User: The target is a DUF333 domain-containing protein from Micrococcales, possibly just one domain of it, and the binder is a nanobody.

Target: MGRIRRMVGVGLLAGASLGLAACSEPAAPPAASDPATSAADMAEAATYCEQKGGEVQQRQPAWRTNLAEEDWVPLGDPVAVCRFQTLDDEADSRIYVDLVTISSDEPTLAALAYLSRAEIPDDPPGNPASALCSSLGGTTSFGPSADGGGLTSADDPDDPVVAPCTFADGSFIDEWGIAYYGEGTVRGIDLSGVFSFDRSTLPEVF

Starting design: DVQLVESGGGLVQPGGSLRLSCAASESITSKNPMAWYRQGPGEQRELVAVILTDGSTIYADSVKGRFTISRDNAKNMVYLLMSNLRPEDTAVYYCNRLFKGPWGQGTQVTVSS

Predicted starting complex, target first:
């Protein structure tokens, strides 16, 4: 079983052993050295997600998700997402977003990407949502892209694997949620009314 | 349409500093979020720093505390002050409006260890 992970370049903290733990994001340790503070921040974010009608999920990042489940390779620690599902019987769709991104008083890159309503590039060289993510400066893979990657959950039969668009500030959002929004289709719920940060000083072009 | 010209790159030792400049052909820096991106060898282009129209900033986790984005709207300029540079900061750096193309030629930054 190969653990093929990208070394995440959060080279701050922790003289962590380079080759062994790090594909899961050595990132987490440097900025968040106080677990109690981080836990309190996540509890507030979880409360906000639920107050907005969402469902908090823990998801395991994994590589090789295009293969049989026994061949999936877990990458790093679980992450928290907020899942929104439509309540409309005819339009059953969902969107998954980084839990902190929903509740943050400051915009994340994922929130700004969603609000930009960016359009899928002309003649995308493959998966259109992944091409959009790349054009926005995000990434859609957790390892070599040939075998796939995503955020996995054994407890969500609707979407056992979700493909995120991940940005350099660590924020992420459902890549298809962004892509559909740029084409005029809201998946799950319209997040523009859900993000917690103040948009009054931002240009309407977002 | 909009032309963006990046400059200020070069070869620098680890721990050194560089200031990148971005000259816009039109008066866009006051009306748009502006961003710096970078693309390392064999890598996808990634966002590094953003300055929003209200002056607030967002940084990639890997550069927080070391890089500072700024702008001069009267001159249609955006800057990236890079300090405490590391070999992993080696890349071609691009400036643009946030989430927009097309791309200029960029400016090469090389941090040699």
């Amino acid at each position: 079983m190969g653990r093929i992970r990208r070394m995440v370049g959060v080279g701050l903290l922790a003289g962590a052993s380079l080759g062994l733990a790090a594909c899961s994001e050595p990132a987490a340790p440097p900025a968040a050295s106080d677990p109690a503070t981080s836990a309190a921040d996540m509890a507030e974010a979880a409360t906000y997600c639920e107050q907005k009608g969402g469902e908090v999920q823990q998801r395991q990042p994994a590589w090789r998700t295009n293969l049989a489940e026994e061949d999936w390779v877990p990458l790093g620690d679980p992450v928290a997402v907020c899942r929104f599902q439509t309540l409309d019987d005819e339009a059953d769709s969902r969107i998954y977003v980084d839990l902190v991104t929903i509740s943050s008083d400051e915009p994340t890159l994922a929130a700004l990407a969603y609000l930009s309503r960016a359009e899928i590039p002309d003649d995308p060289p493959g998966n259109p949502a992944s091409a959009l993510c790349s054009s926005l400066g995000g990434t859609t893979s957790f390892g070599p892209s040939a075998d796939g990657g995503g955020l996995t959950s054994a407890d969500d039969p609707d979407d056992p694997v979700v493909a995120p668009c991940t940005f350099a500030d660590g924020s992420f959002i459902d890549e298809w949620g962004i892509a559909y929004y740029g084409e005029g289709t809201v998946r799950g719920i319209d997040l523009s009314g859900v993000f917690s940060f103040d948009r009054s000083t931002l240009p309407e072009v977002f | 349409d909009v032309q963006l010209v990046e400059s200020g790159g070069g070869l620098v030792q680890p721990g050194g500093s560089l200031r990148l400049s971005c000259a816009a052909s039109e008066s866009i820096t006051s009306k748009n979020p502006m961003a710096w991106y970078r693309q390392g060898p064999g890598e996808q282009r990634e966002l590094v720093a953003v300055i929003l129209t209200d002056g607030s900033t967002i940084y990639a986790d890997s550069v927080k505390g070391r890089f500072t984005i700024s702008r001069d709207n009267a001159k249609n300029m955006v800057y990236l002050l890079m300090s405490n540079l590391r070999p992993e900061d080696t890349a071609v750096y691009y400036c643009n409006r946030l989430f927009k193309g097309p791309w200029g030629q960029g400016t090469q930054v090389t941090v040699s260890s």

How does the nanobody sit?

Advisor: All structures and outcomes here are computed, and none is measured. Numbering runs sequentially along each chain, without an antibody scheme.

In CDR3, Phe99 rests against the target's helical residues Leu112, Ala113, Ser116 and Leu136, and Leu98 against Leu112 and Phe206. CDR1's Pro33 meets the target's Pro203 and Phe206. In CDR2, Leu52 touches Leu202, Ile58 touches Leu109, and Thr53 and Asp54 hydrogen-bond to Thr201. From the framework, Leu47 reaches the target's Leu109, Gln44 hydrogen-bonds to Ser134, and Asp61 forms a backbone hydrogen bond with Ala168.

Each round is compared with the template, the best design so far.

User: What happens with P33V and L98W?

Advisor: The variant ranks far lower and has no reliable pose. Both original residues lie against the target's Phe206, where tryptophan may be too bulky, but either substitution could be responsible.

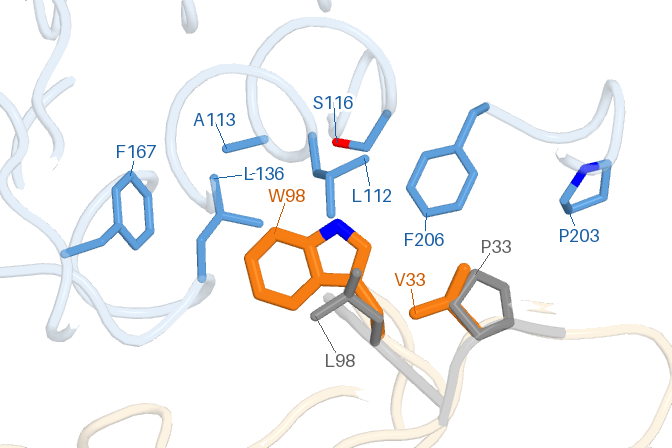
P33V and L98W on the earlier pose near the target's Leu112, Pro203 and Phe206, with old side chains gray, new ones orange and target residues blue. These views use one predicted model apiece and draw its polar contacts as dashes; the text follows the consensus of the predictions, so the two can differ.

User: And L52D?

Advisor: The predicted effect is strongly negative, and the binder cannot be placed with confidence. Leu52 lies against the target's Leu202, so aspartate probably brings a charge into greasy surroundings that cannot compensate for it.

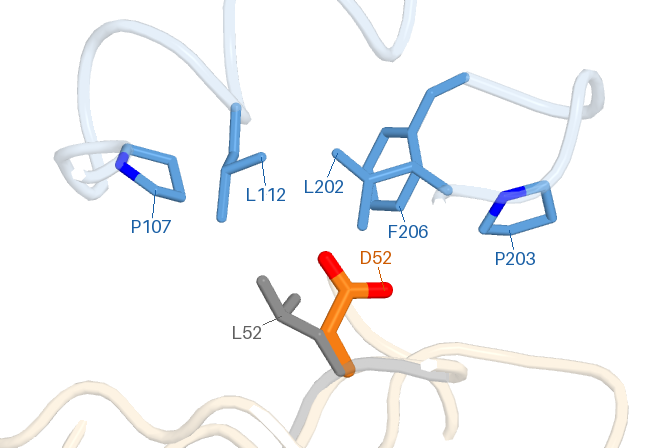
L52D on the earlier pose, near the target's Pro107 and Leu202.

User: What does K31S do?

Advisor: It scores above the starting design and becomes the template. Lysine and serine at this CDR1 position both only graze the target's Pro203, so the contacts leave the gain unexplained.

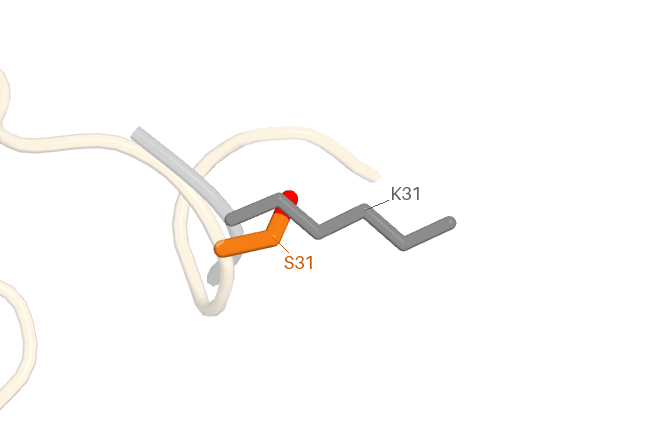
K31S, with no target residue close enough to draw.

User: How about I28F with S56E?

Advisor: The pair ranks lower. Position 28 in CDR1 makes no lasting contact either way, and neither does CDR2's Ser56. Glu56 reaches the target's Pro107 but sits near Glu106. Repulsion between like charges is a plausible cause, though untested separately.

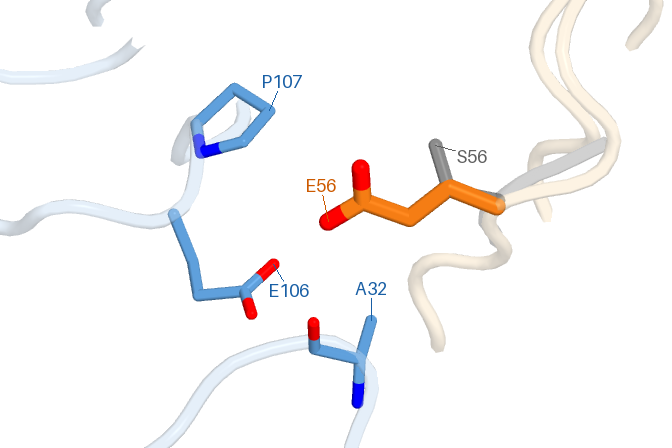
S56E beside the target's Glu106 and Pro107.

User: What about T53H?

Advisor: It scores far below the template. Histidine still touches the target's Pro203 but loses threonine's hydrogen bond to the Thr201 backbone. The binder's Leu52 also leaves Leu202, while Ile58 gains Asp169. A small hydroxyl-bearing side chain seems to fit here better than a ring.

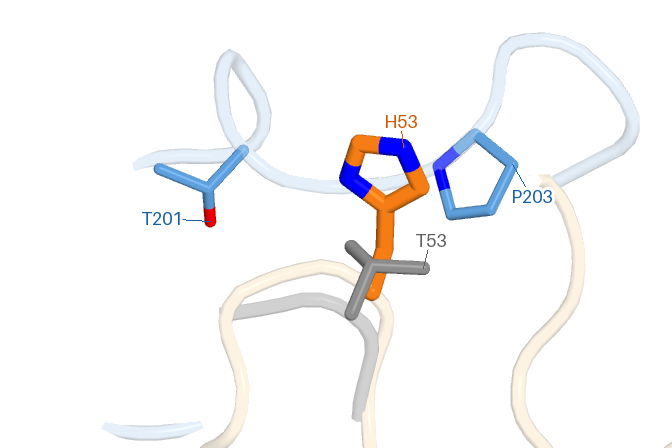
T53H beside the target's Thr201 and Pro203.

User: And L52W together with T53F?

Advisor: The predicted effect is heavily negative. Trp52 meets the target's Leu112 instead of Leu202, and Phe53 keeps Pro203 but cannot offer a side-chain hydrogen bond. The pose shifts, bringing some new contacts but separating the binder's Asp61 from Ala168 and Asp169. Adjacent large rings may overfill the space.

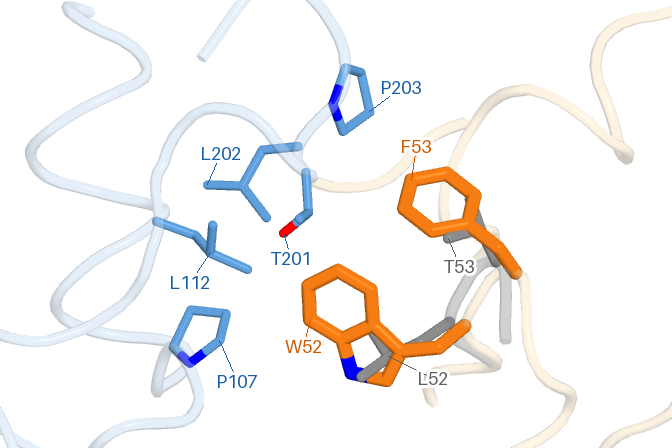
L52W and T53F near the target's Leu112, Thr201 and Leu202, with the old binder laid onto the new pose.

User: How does P33F fare?

Advisor: It ranks lower. Phenylalanine keeps proline's partners on the target, Pro203 and Phe206, and adds Leu112 and Leu202, while the binder's Leu52 loses Leu202. Despite touching more, the ring may crowd its neighbours.

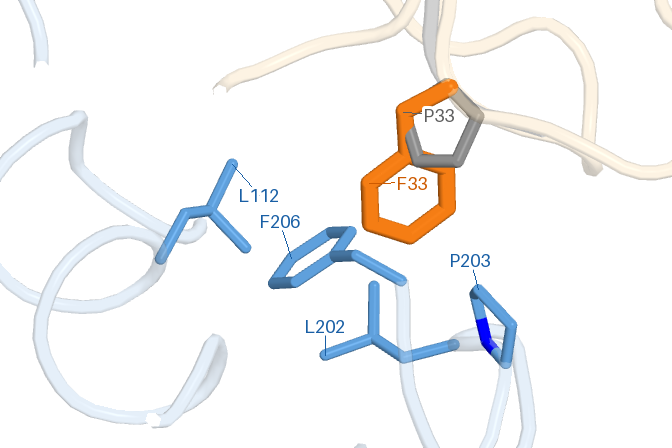
P33F among the target's Leu112, Leu202, Pro203 and Phe206.

User: What comes of T53E and F99M?

Advisor: They score far below the template, without a dependable pose. The threonine that bonds to the target's Thr201 is gone, as is the ring nestled among Leu112, Ala113, Ser116, Leu136 and Phe206. Either loss could matter.

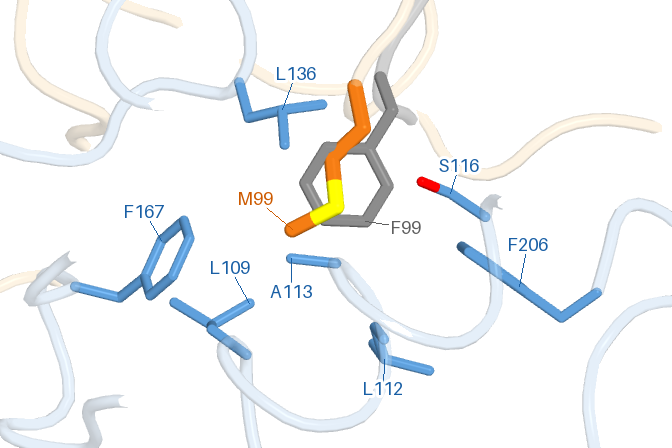
F99M near the target's Leu112, Leu136 and Phe206.

User: And I58F with F99V?

Advisor: This variant ranks much lower, and its placement is uncertain. Ile58 lies against the target's Pro107 and Leu109, where a ring might not fit, and valine is probably too short to fill Phe99's hollow. The two effects cannot be separated.

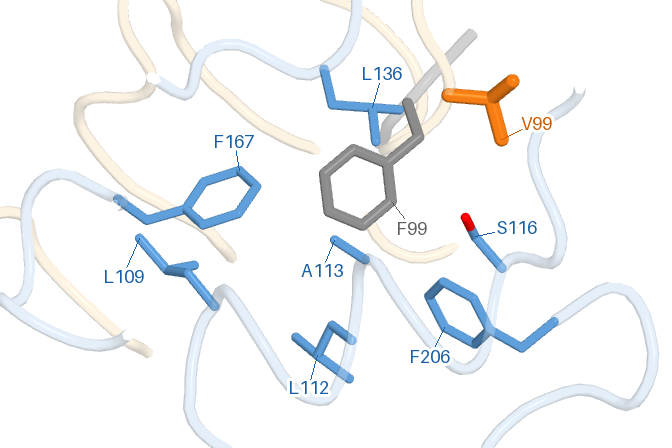
F99V on the earlier pose, near the target's Leu112, Leu136 and Phe206.

User: What do P33I and D54T do?

Advisor: The predicted effect is positive, and both enter the template. Ile33 keeps the target's Pro203 and Phe206, while Thr54 settles against Thr201, which Asp54 only brushes in the outgoing template. The binder's Leu52 trades Leu202 for Pro107, and Ile58 gains Asp169. Compact, uncharged side chains may suit this largely nonpolar stretch, though neither earns the credit alone.

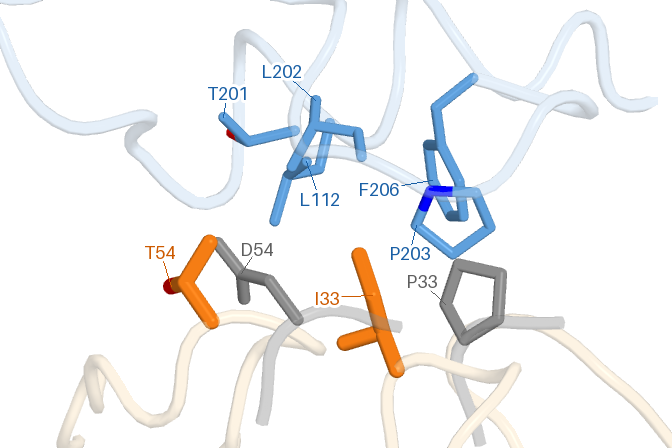
P33I and D54T near the target's Thr201, Pro203 and Phe206.

User: How about N32R?

Advisor: It ranks about level, so the template stays. CDR1's Asn32 skims the target's Pro203, whereas arginine hydrogen-bonds to the Phe206 backbone. However, the pose moves, parting the binder's Val50 from Leu109 and Ala60 from Ala168, which may cancel the gain.

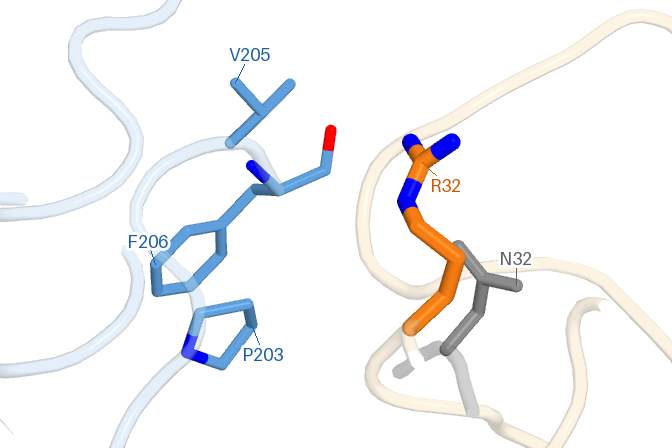
N32R near the target's Pro203, Val205 and Phe206.

User: And Y59G plus F99S?

Advisor: They score far below the template and yield no trustworthy pose. CDR2's Tyr59 only grazes the target's Ala168 and Asp169, although glycine could loosen the binder's backbone. Small, polar serine would leave Phe99's hydrophobic hollow mostly empty, a likely contributor.

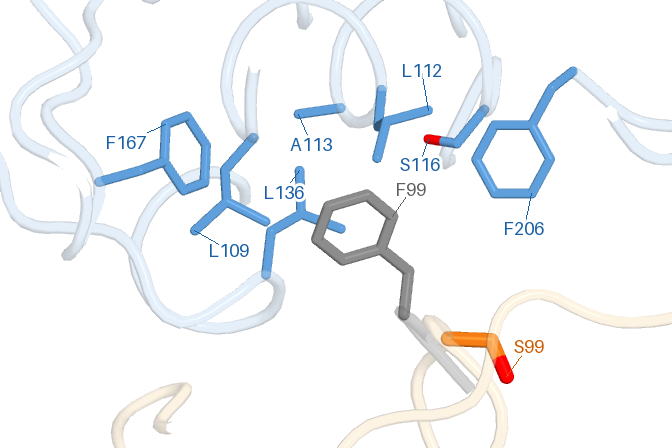
F99S on the earlier pose, near the target's Leu112, Leu136 and Phe206.

User: What happens with I33H?

Advisor: The predicted effect is sharply negative. Histidine touches the same target residues as isoleucine, Pro203 and Phe206. The binder's Gln44 gains a hydrogen bond to Ser134, while Val50 loses Leu109. A polar ring probably suits this nonpolar spot poorly.

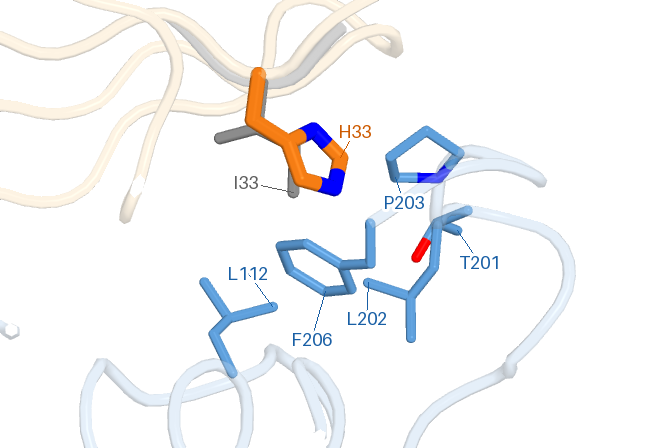
I33H beside the target's Pro203 and Phe206.

User: What about T29V and S56H?

Advisor: The pair ranks higher and joins the template. Position 29 in CDR1 has no stable contact before or after. His56 lies against the target's Glu106, which serine hardly reaches, and the binder's Leu52 regains Leu202. Histidine may supply reach without glutamate's repulsion, though Val29 could also contribute.

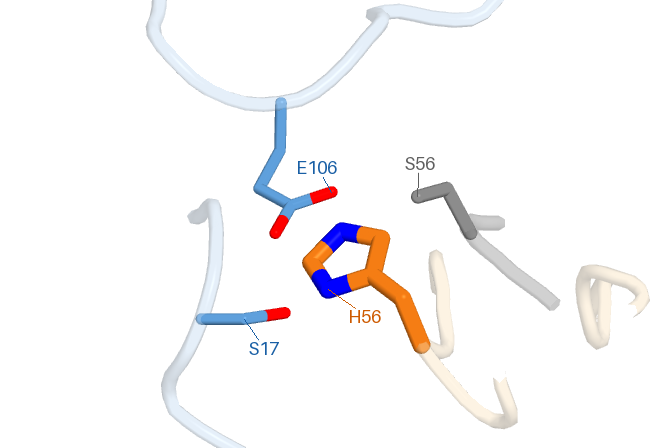
S56H beside the target's Glu106.

User: And I33F with H56S?

Advisor: That scores well below the template, a large drop. Phe33 again extends beyond the target's Pro203 and Phe206 to Leu112 and Leu202, while Ser56 nearly loses touch with Glu106. The pose shifts, Leu52 loses Pro107 and Leu202, and Thr53's bond to Thr201 breaks. Crowding at position 33 may compound the loss of histidine.

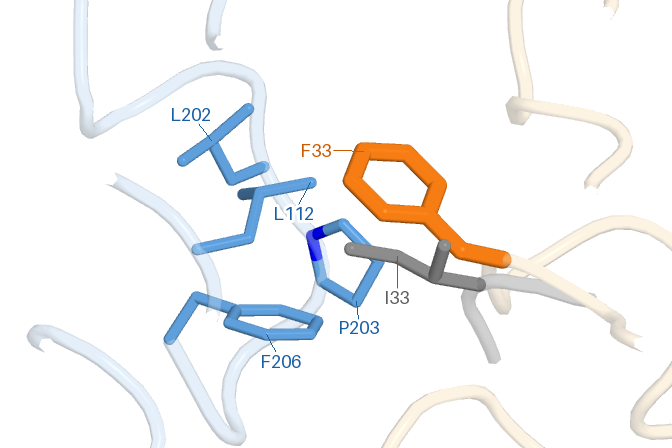
I33F among the target's Leu112, Leu202, Pro203 and Phe206.

User: How do T53R and I58Y fare?

Advisor: They rank far lower. Arg53 keeps the target's Pro203 and the bond to the Thr201 backbone, and adds Leu202. Tyr58 keeps Leu109 and Asp169 and hydrogen-bonds to the Pro107 backbone. Despite these and other gains, the binder's Leu52 loses Leu202, Thr54 loses Thr201, and Asp61 loses its bond to Ala168. The larger side chains seem to displace existing contacts.

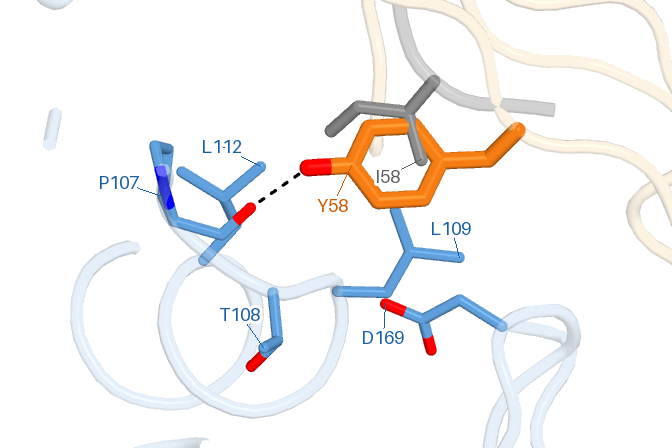
I58Y near the target's Pro107, Leu109 and Asp169.

User: Which design is best overall?

Advisor: The one carrying T29V, K31S, P33I, D54T and S56H. It ranks far higher than the start, with a confidently predicted interface, though whether it really binds is unknown.

Final design: DVQLVESGGGLVQPGGSLRLSCAASESIVSSNIMAWYRQGPGEQRELVAVILTTGHTIYADSVKGRFTISRDNAKNMVYLLMSNLRPEDTAVYYCNRLFKGPWGQGTQVTVSS

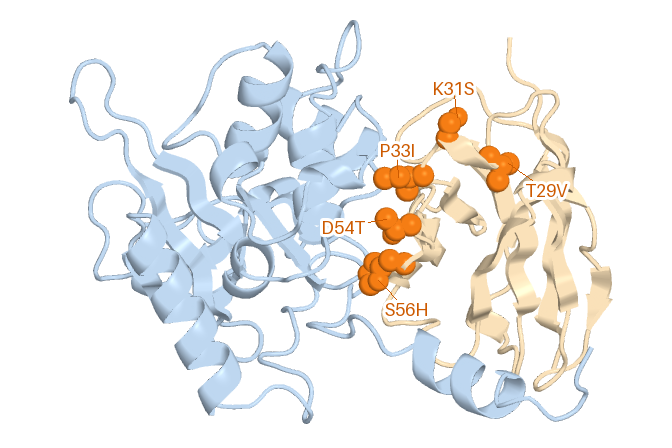
The whole final complex, with the target pale blue, the binder pale orange and side chains that differ from the start as orange spheres.

User: So what does this target want from a binder?

Advisor: The predictions favor a close-fitting hydrophobic interface. The binder's Phe99 fills the hollow around the target's Leu112 and Leu136, with Leu98 alongside. Every variant replacing Phe99 ranks far lower, although each has another substitution too. Aliphatic side chains suit the rest: Ile33 against the target's Pro203 and Phe206, Leu52 against Pro107 and Leu202, and Leu47, Val50 and Ile58 around Leu109.

At the edges, the predictions favor threonine at binder position 53 for its bond to the Thr201 backbone, and keeping Asp61's backbone bond to Ala168. Serine is preferred to lysine at 31, while Thr54 against the target's Thr201 and His56 against Glu106 have support only from paired substitutions.

They disfavor rings at binder position 33, aspartate at 52 and bulk at 53, and probably also large rings at 52 or 58 and a negative charge facing the target's Glu106.